The target is an ArsR family transcriptional regulator from the Terrabacteria group, and the binder is a nanobody (VHH).

Target sequence: MLVAMTSQIDQVESLEERLEQPEPSDMRADVVFAALSDPLRITIVQRLMSEGDDAFRSCTWVGIDRPKSTLTHHFRVLREAGIIEQRRYGTERRSRVRVDDLAARFPGLLDMVLAAPLD

Starting nanobody sequence: EVKLVESGGGLVQPGGSLRLSCAASGFDFKYFIMGWYRQTPGKQRDLVADIFLVGFPRYGDSVKGRFTISRDNTKNTVYLQMNSLKPEDTAVYYCAAFLYFNPQVPYWGQGTQVTVSS

Backbone model:
């Protein structure tokens, strides 16, 4: 991907574009709960949080063995609910959990997602 | 380099209070579950309290109602307020930092001694 082919941090940062997601005050609890009612989306959130940093991560980095179109759909559902934010890095999208926004609007929600058993 | 530095331990009479602090550096504090454990000689470390990212606390049964854990993400610090101290609270108290699904954790501090005695 074009972003992955460049080694310069300044060049990568200048190409970033945020995709649309709700403002924190516009996030709805029912939409958020519906987005988290799918075990694959819970897994995506858990994987995005597994390194304990604020990095944006590609779909490939998340490493879920599913068709690309399926993963694109799940990331869109999470973004439109307000759980993740996405930015374009050239031709790829990278995602990050909106930790501060979720903590403010839904105290304890992320804590439950991170602790959730999925098997 | 990850560092967790505990302070605030000491000698206190039964019924007294102490406040422990743990200053953290070398990792992104707000993403970590923070905790306090305690250990007496010859025994395993026991969970005293932990606190999740948004400040949702959990307590061991023996300290509920007497101890309060809190965190300040702007100061990268977790606290343990210890009230109504009893001789059985005597232990070395350790600060810890966790992430679920990460085998590189937990990170541990060096510990601080708390002694409750007449």
């Amino acid at each position: 991907m074009l972003v992955a082919m460049t080694s310069q941090i300044d060049q990568v940062e200048s190409l970033e574009e945020r995709l649309e997601q709700p403002e924190p005050s516009d996030m709805r609890a029912d939409v958020v709960f519906a987005a988290l009612s799918d075990p694959l989306r819970i897994t995506i959130v858990q994987r995005l949080m597994s390194e304990g940093d604020d990095a944006f991560r590609s779909c490939t980095w998340v490493g879920i063995d599913r068709p690309k179109s399926t993963l694109t759909h799940h990331f869109r559902v999470l973004r439109e609910a307000g759980i993740i934010e996405q930015r374009r890095y050239g031709t790829e999208r990278r995602s990050r959990v909106r930790v501060d926004d979720l903590a403010a609007r839904f105290p304890g929600l992320l804590d439950m997602v991170l602790a959730a058993p999925l098997d | 380099e990850v560092k967790l530095v505990e302070s605030g331990g000491g000698l206190v009479q039964p019924g007294g209070s102490l406040r422990l602090s743990c200053a953290a550096s070398g990792f992104d504090f707000k993403y970590f579950i923070m905790g306090w454990y305690r250990q007496t000689p010859g025994k395993q470390r026991d969970l005293v309290a932990d606190i999740f990212l948004v400040g949702f606390p959990r307590y061991g049964d023996s300290v509920k109602g007497r101890f309060t854990i809190s965190r300040d993400n702007t100061k990268n610090t977790v606290y343990l307020q210890m009230n109504s101290l009893k001789p059985e609270d005597t232990a070395v108290y350790y600060c810890a930092a966790f992430l679920y699904f990460n085998p590189q954790v937990p990170y541990w501090g060096q510990g601080t001694q708390v002694t409750v005695s007449s």

The site on the target comprises helical residues Q46, M49, S50, V99, D100, D111, L114 and A115, strand residue R96, and loop residues E51, G52, D53, D54, P107 and G108. It is an acidic surface interspersed with nonpolar patches. Numbering runs sequentially along each chain rather than following an antibody scheme. All structures and binding effects described here are computed, not measured.

Each trial mutates the running best, initially the starting nanobody.

## Trial 1: CDR2 and CDR3

The pair L53→H/F101→W ranks worse than the starting design. Originally, binder L53 rests against target L114 and forms a backbone hydrogen bond to D111, while binder F101 lies against target Q46. The variant cannot be placed reliably, and neither mutation can be blamed alone.

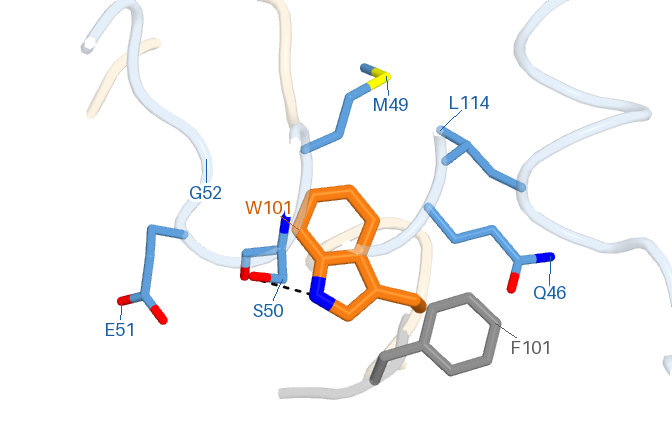
F101→W is shown with the old side chain in gray, the new in orange, and target residues including Q46, S50 and L114 in blue. In every panel, a dashed line is a polar contact in that particular model; only those that persist from model to model count as bonds in the text.

## Trial 2: Leucine at 101

F101→L ranks about the same as the running best and is not kept. Leucine preserves the contact with target Q46 and adds S50, while binder G55 gains a backbone hydrogen bond to target D111. An aromatic ring appears dispensable here.

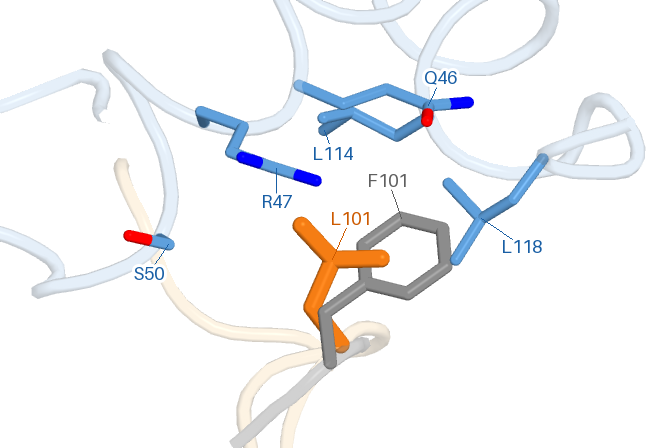
F101→L is shown with target Q46, S50 and L114.

## Trial 3: Threonine at 101

F101→T leaves the ranking essentially unchanged and is set aside. Threonine meets target S50 instead of Q46. CDR1 gains contacts, including a salt bridge from K30 to target D54, but binder L99 and N102 lose their contacts with target G52 and S50. The gains and losses may cancel.

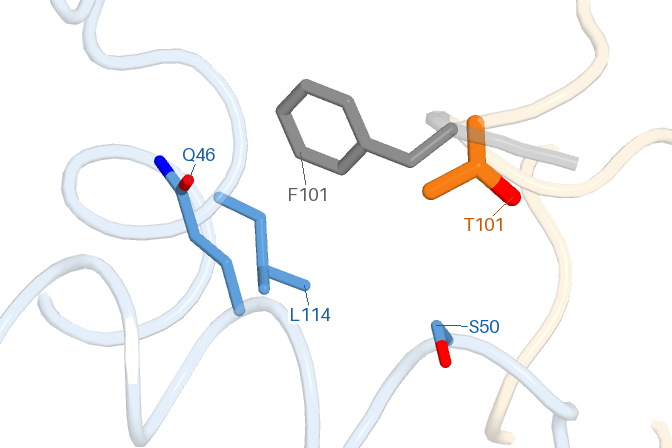
F101→T appears beside target Q46, S50 and L114.

## Trial 4: Positions 30 and 102

K30→Y/N102→Q is expected to hurt binding. Tyrosine cannot reproduce the salt bridge from binder K30 to target D100, and glutamine lengthens the side chain that hydrogen-bonds to the backbone of target S50. Either change could matter, but no dependable arrangement emerges for the variant.

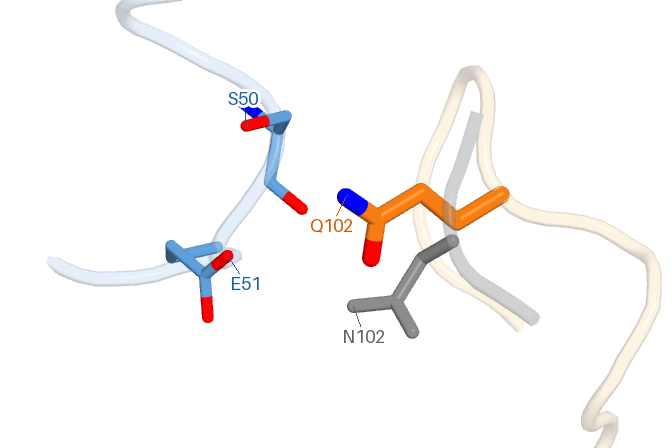
N102→Q is overlaid on the earlier pose, beside target S50 and E51.

## Trial 5: Positions 30 and 99

K30→T/L99→Q underperforms in silico. The positive charge facing target D100 is again removed, and a polar amide replaces the leucine lying against target G52. The variant's position is uncertain. Together with trial 4, this suggests that binder K30 matters, although neither trial isolates it.

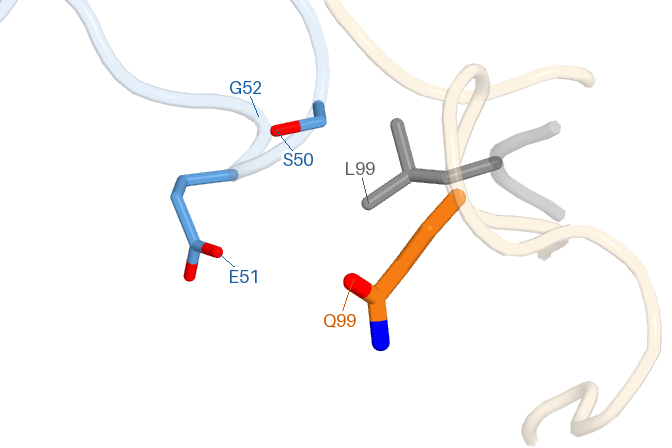
L99→Q is superimposed on the earlier pose, with target S50, E51 and G52.

## Trial 6: Threonine at 100

With Y100→T, predicted binding is about the same, and the starting design stays. Tyrosine covers target L114 and A115, whereas threonine only grazes S50 and L114. The contacts do not explain why this loss costs so little.

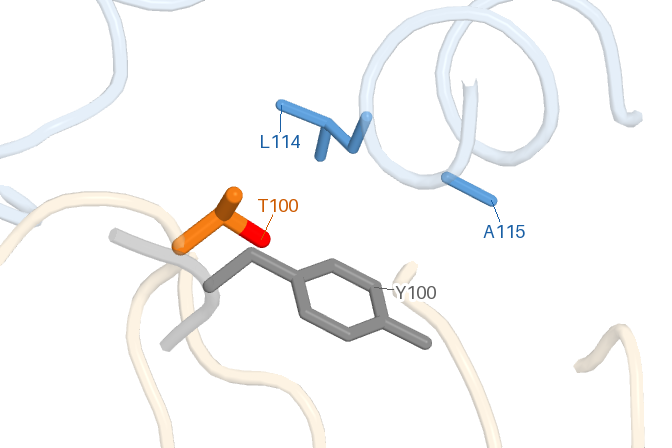
Y100→T is shown with target L114 and A115.

## Trial 7: Positions 31 and 56

The Y31→M/F56→Y variant is predicted to bind more weakly. Binder Y31 spreads across target M49, G52, D53, D54 and V99, while binder F56 only brushes target D111. Losing the broad ring at 31 is the likelier cause, though the mutations are coupled and the variant has no trustworthy placement.

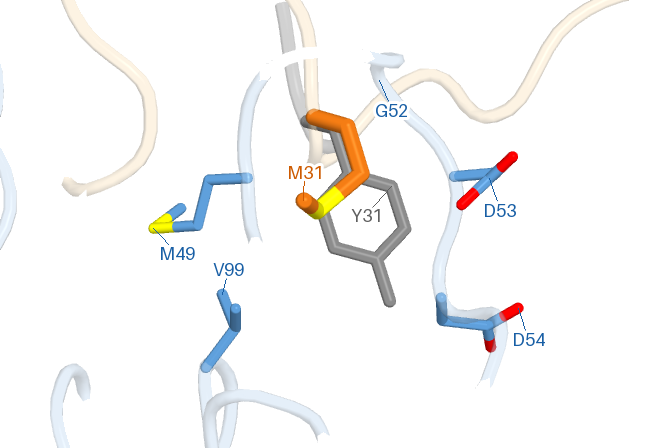
Y31→M appears among target M49, G52, D53, D54 and V99.

## Trial 8: Threonine at 28

D28→T is expected to help and becomes the running best. The original CDR1 aspartate holds a negative charge close to target D54. Neutral threonine makes only light contact with target G52, D53 and D54, so the benefit probably comes from relieving repulsion.

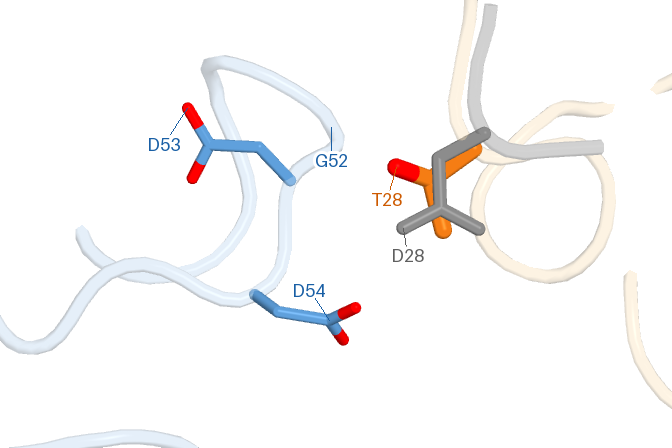
D28→T is shown beside target G52, D53 and D54.

## Trial 9: Positions 54 and 101

V54→A/F101→W outperforms the running best in silico, and both mutations are carried forward. Alanine gives up valine's packing against target A103, P107 and D111 but retains the backbone hydrogen bond to D111. Tryptophan stays against target Q46 and, having a ring NH that phenylalanine lacks, adds a hydrogen bond to the backbone of L114. Credit cannot be divided, and the same tryptophan belongs to the lower-ranked pair in trial 1.

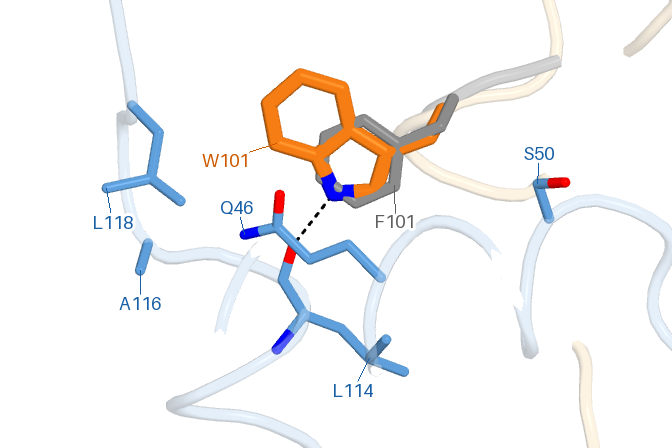
F101→W is shown with target Q46, S50, L114, A116 and L118.

## Trial 10: Positions 32 and 56

F32→Q/F56→S ranks far worse. In the running best, binder F32 sits against target G52, and binder F56 skims target G108 and D111. Both rings give way to polar side chains, and the complex is no longer modelled with confidence. The closer contact at 32 may be the greater loss.

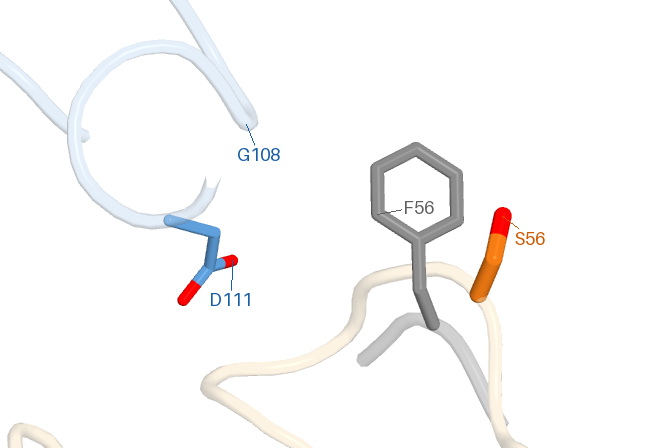
F56→S is overlaid on the earlier pose, near target G108 and D111.

## Trial 11: Arginine at 32

On its own, F32→R is expected to hurt binding greatly. Target G52 has no side chain, so its exposed backbone plausibly suits a flat ring better than a flexible, charged group. No reliable binding mode is found with arginine, despite the acidic residues nearby.

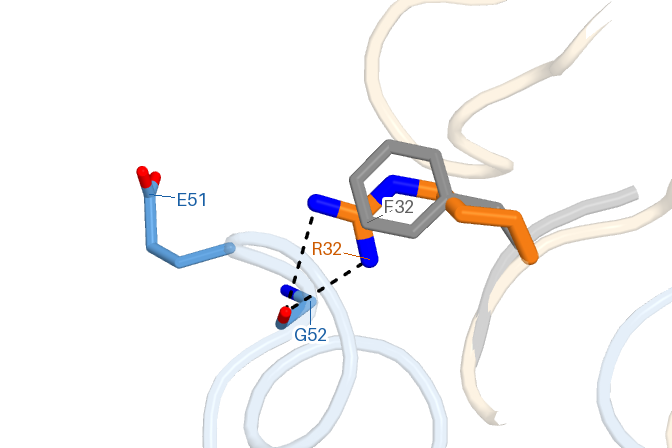
F32→R appears beside target E51 and G52.

## Trial 12: Positions 53 and 99

Much weaker binding is predicted for L53→R/L99→Q. Beforehand, binder L53 makes its backbone hydrogen bond to target D111, and binder L99 touches target G52. The variant's contacts cannot be assigned. One or both positions may need a nonpolar side chain, consistent with trials 1 and 5.

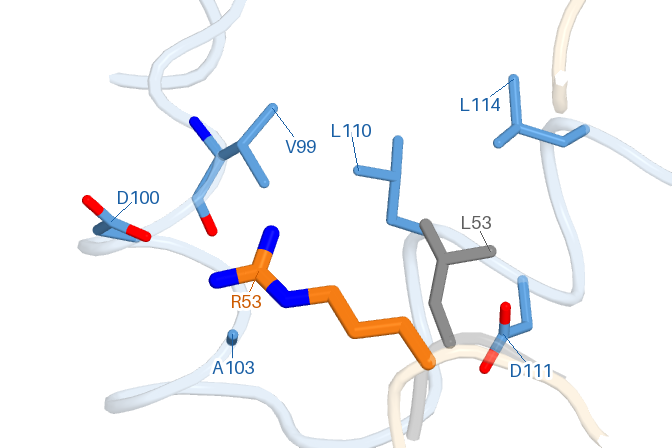
L53→R is superimposed on the earlier pose, among target A103, L110, D111 and L114.

## Trial 13: Positions 100 and 102

Y100→I/N102→Y underperforms by a wide margin in silico. It removes the ring over target L114 and A115 and the amide bonded to the backbone of target S50, leaving the placement uncertain. The tolerance of threonine at 100 points toward N102→Y, but that evidence comes from a different side chain in an earlier design.

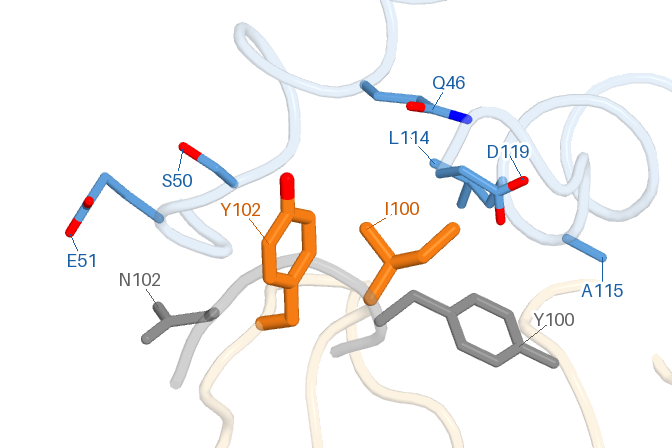
Y100→I/N102→Y is shown with target S50, E51, L114 and A115.

## Trial 14: Lysine at 53

L53→K alone ranks far worse. Leucine's hydrogen bond to target D111 uses the backbone, which lysine could in principle also supply, yet the variant finds no convincing pose. That bond therefore does not explain the result. A nonpolar preference is plausible, since the histidine and arginine variants also rank worse.

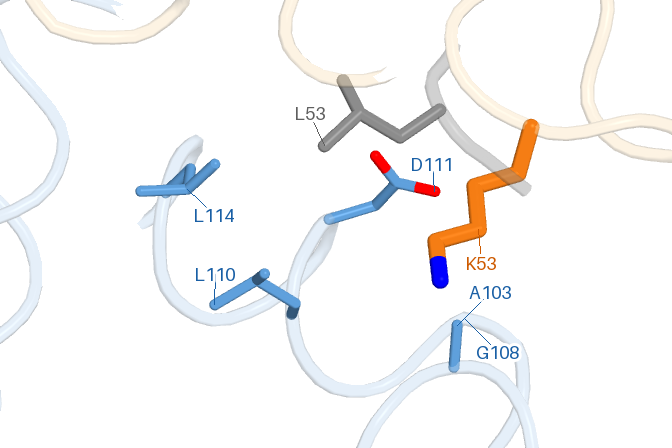
L53→K is overlaid on the earlier pose, with target A103, L110, D111 and L114.

## Trial 15: Position 101 revisited

With W101→L, the nanobody is predicted to bind much more tightly, making this the running best. Leucine keeps the contact with target Q46 but loses the hydrogen bond to L114, and binder F52 leaves target D111. Meanwhile, binder K30 gains a salt bridge to target D54 and contact with V99, and binder Y31 gains a hydrogen bond to the backbone of target D53.

The smaller side chain may let CDR1 settle more closely. Leucine brings no gain over phenylalanine in trial 2, however, so its advantage may depend on the residue it replaces or on binder T28 and A54.

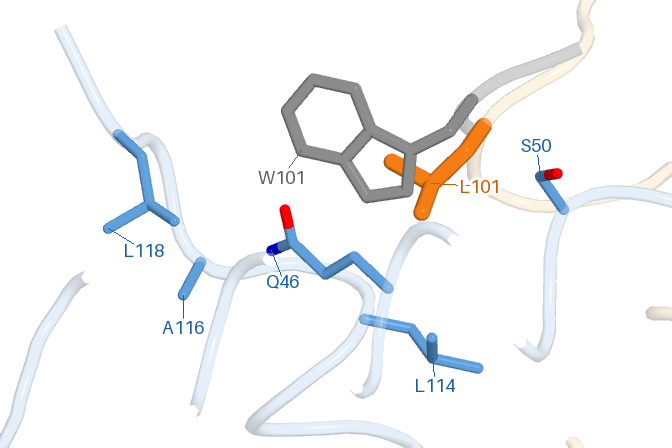
W101→L appears with target Q46, S50, L114, A116 and L118.

## Trial 16: Histidine at 99

L99→H is expected to hurt considerably. Leucine now lies against target E51 and G52, whereas the histidine variant cannot be positioned with confidence. This single mutation, like both pairs containing glutamine at 99, suggests that a polar side chain fits poorly here.

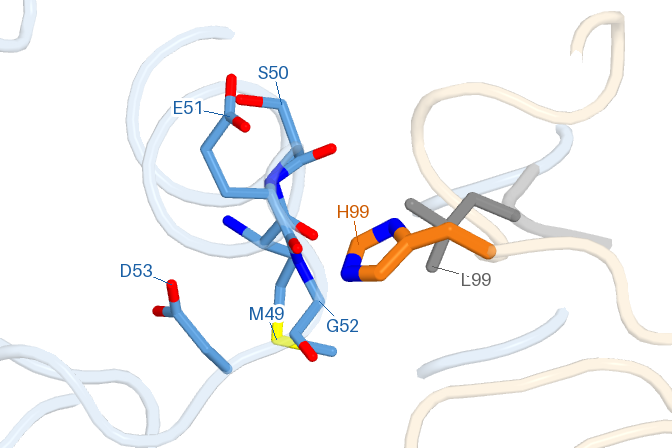
L99→H is superimposed on the earlier pose, beside target S50, E51 and G52.

## Trial 17: Positions 31 and 100

Y31→L/Y100→F ranks far worse. Leucine at 31 still touches target G52, D53 and V99, but loses M49 and the hydrogen bonds to D53 and D54. Phenylalanine at 100 meets target Q46 and L114, giving up A115 and tyrosine's hydrogen bond to D111. Binder K30 also loses its salt bridge to target D54, and new CDR2 contacts apparently fail to compensate. The missing hydroxyls may contribute, although their effects are not separated.

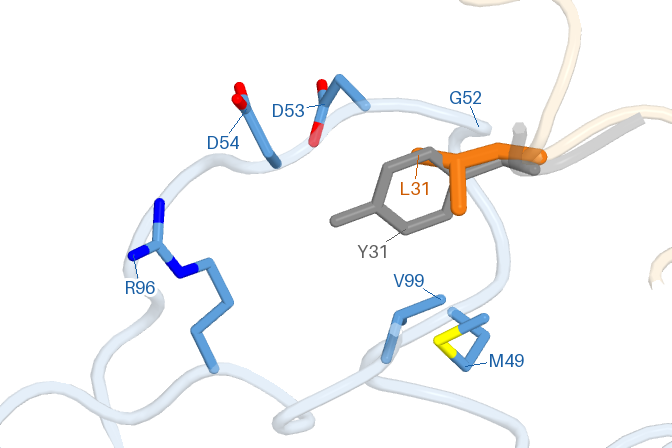
Y31→L is shown among target M49, G52, D53, D54 and V99.

## The resulting design

The overall best is the design from trial 15, which carries D28→T/V54→A/F101→L. It ranks far better than the start, and its interface is predicted with confidence.

Final nanobody sequence: EVKLVESGGGLVQPGGSLRLSCAASGFTFKYFIMGWYRQTPGKQRDLVADIFLAGFPRYGDSVKGRFTISRDNTKNTVYLQMNSLKPEDTAVYYCAAFLYLNPQVPYWGQGTQVTVSS

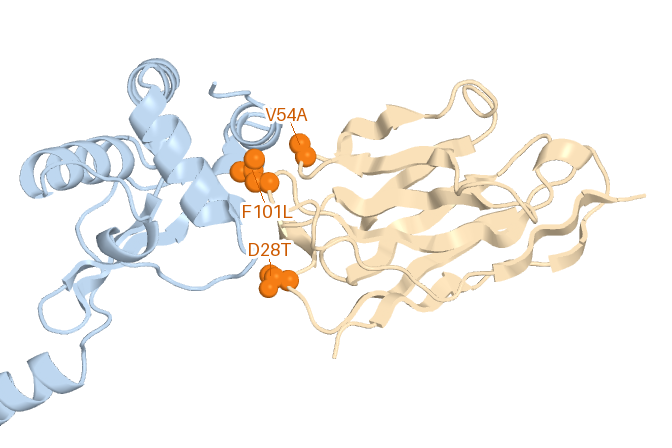
The final complex shows the target in pale blue and the binder in pale orange, with side chains that differ from the start as orange spheres.

The predictions favor a binder anchored on the target's acidic loop through CDR1. This calls for a lysine at 30 bridging target D54 and D100, a tyrosine at 31 supplying both a broad ring and hydrogen bonds, and a phenylalanine at 32 against target G52. In CDR2, leucine at 53 and alanine at 54 hold target D111 through backbone hydrogen bonds. In CDR3, the favored residues are leucine at 99 against target E51 and G52 and, in this background, leucine at 101 against target Q46. Tyrosine at 100 reaches target D111, L114 and A115, though threonine is tolerated in the starting design.

The predictions disfavor a negative charge at binder position 28, polar or charged replacements at 32, 53 and 99, and, on evidence from paired mutations only, changes at 30, 31 and 102. Although the site is acidic, they favor keeping positive charge where it already has specific partners and leaving the nonpolar contacts nonpolar.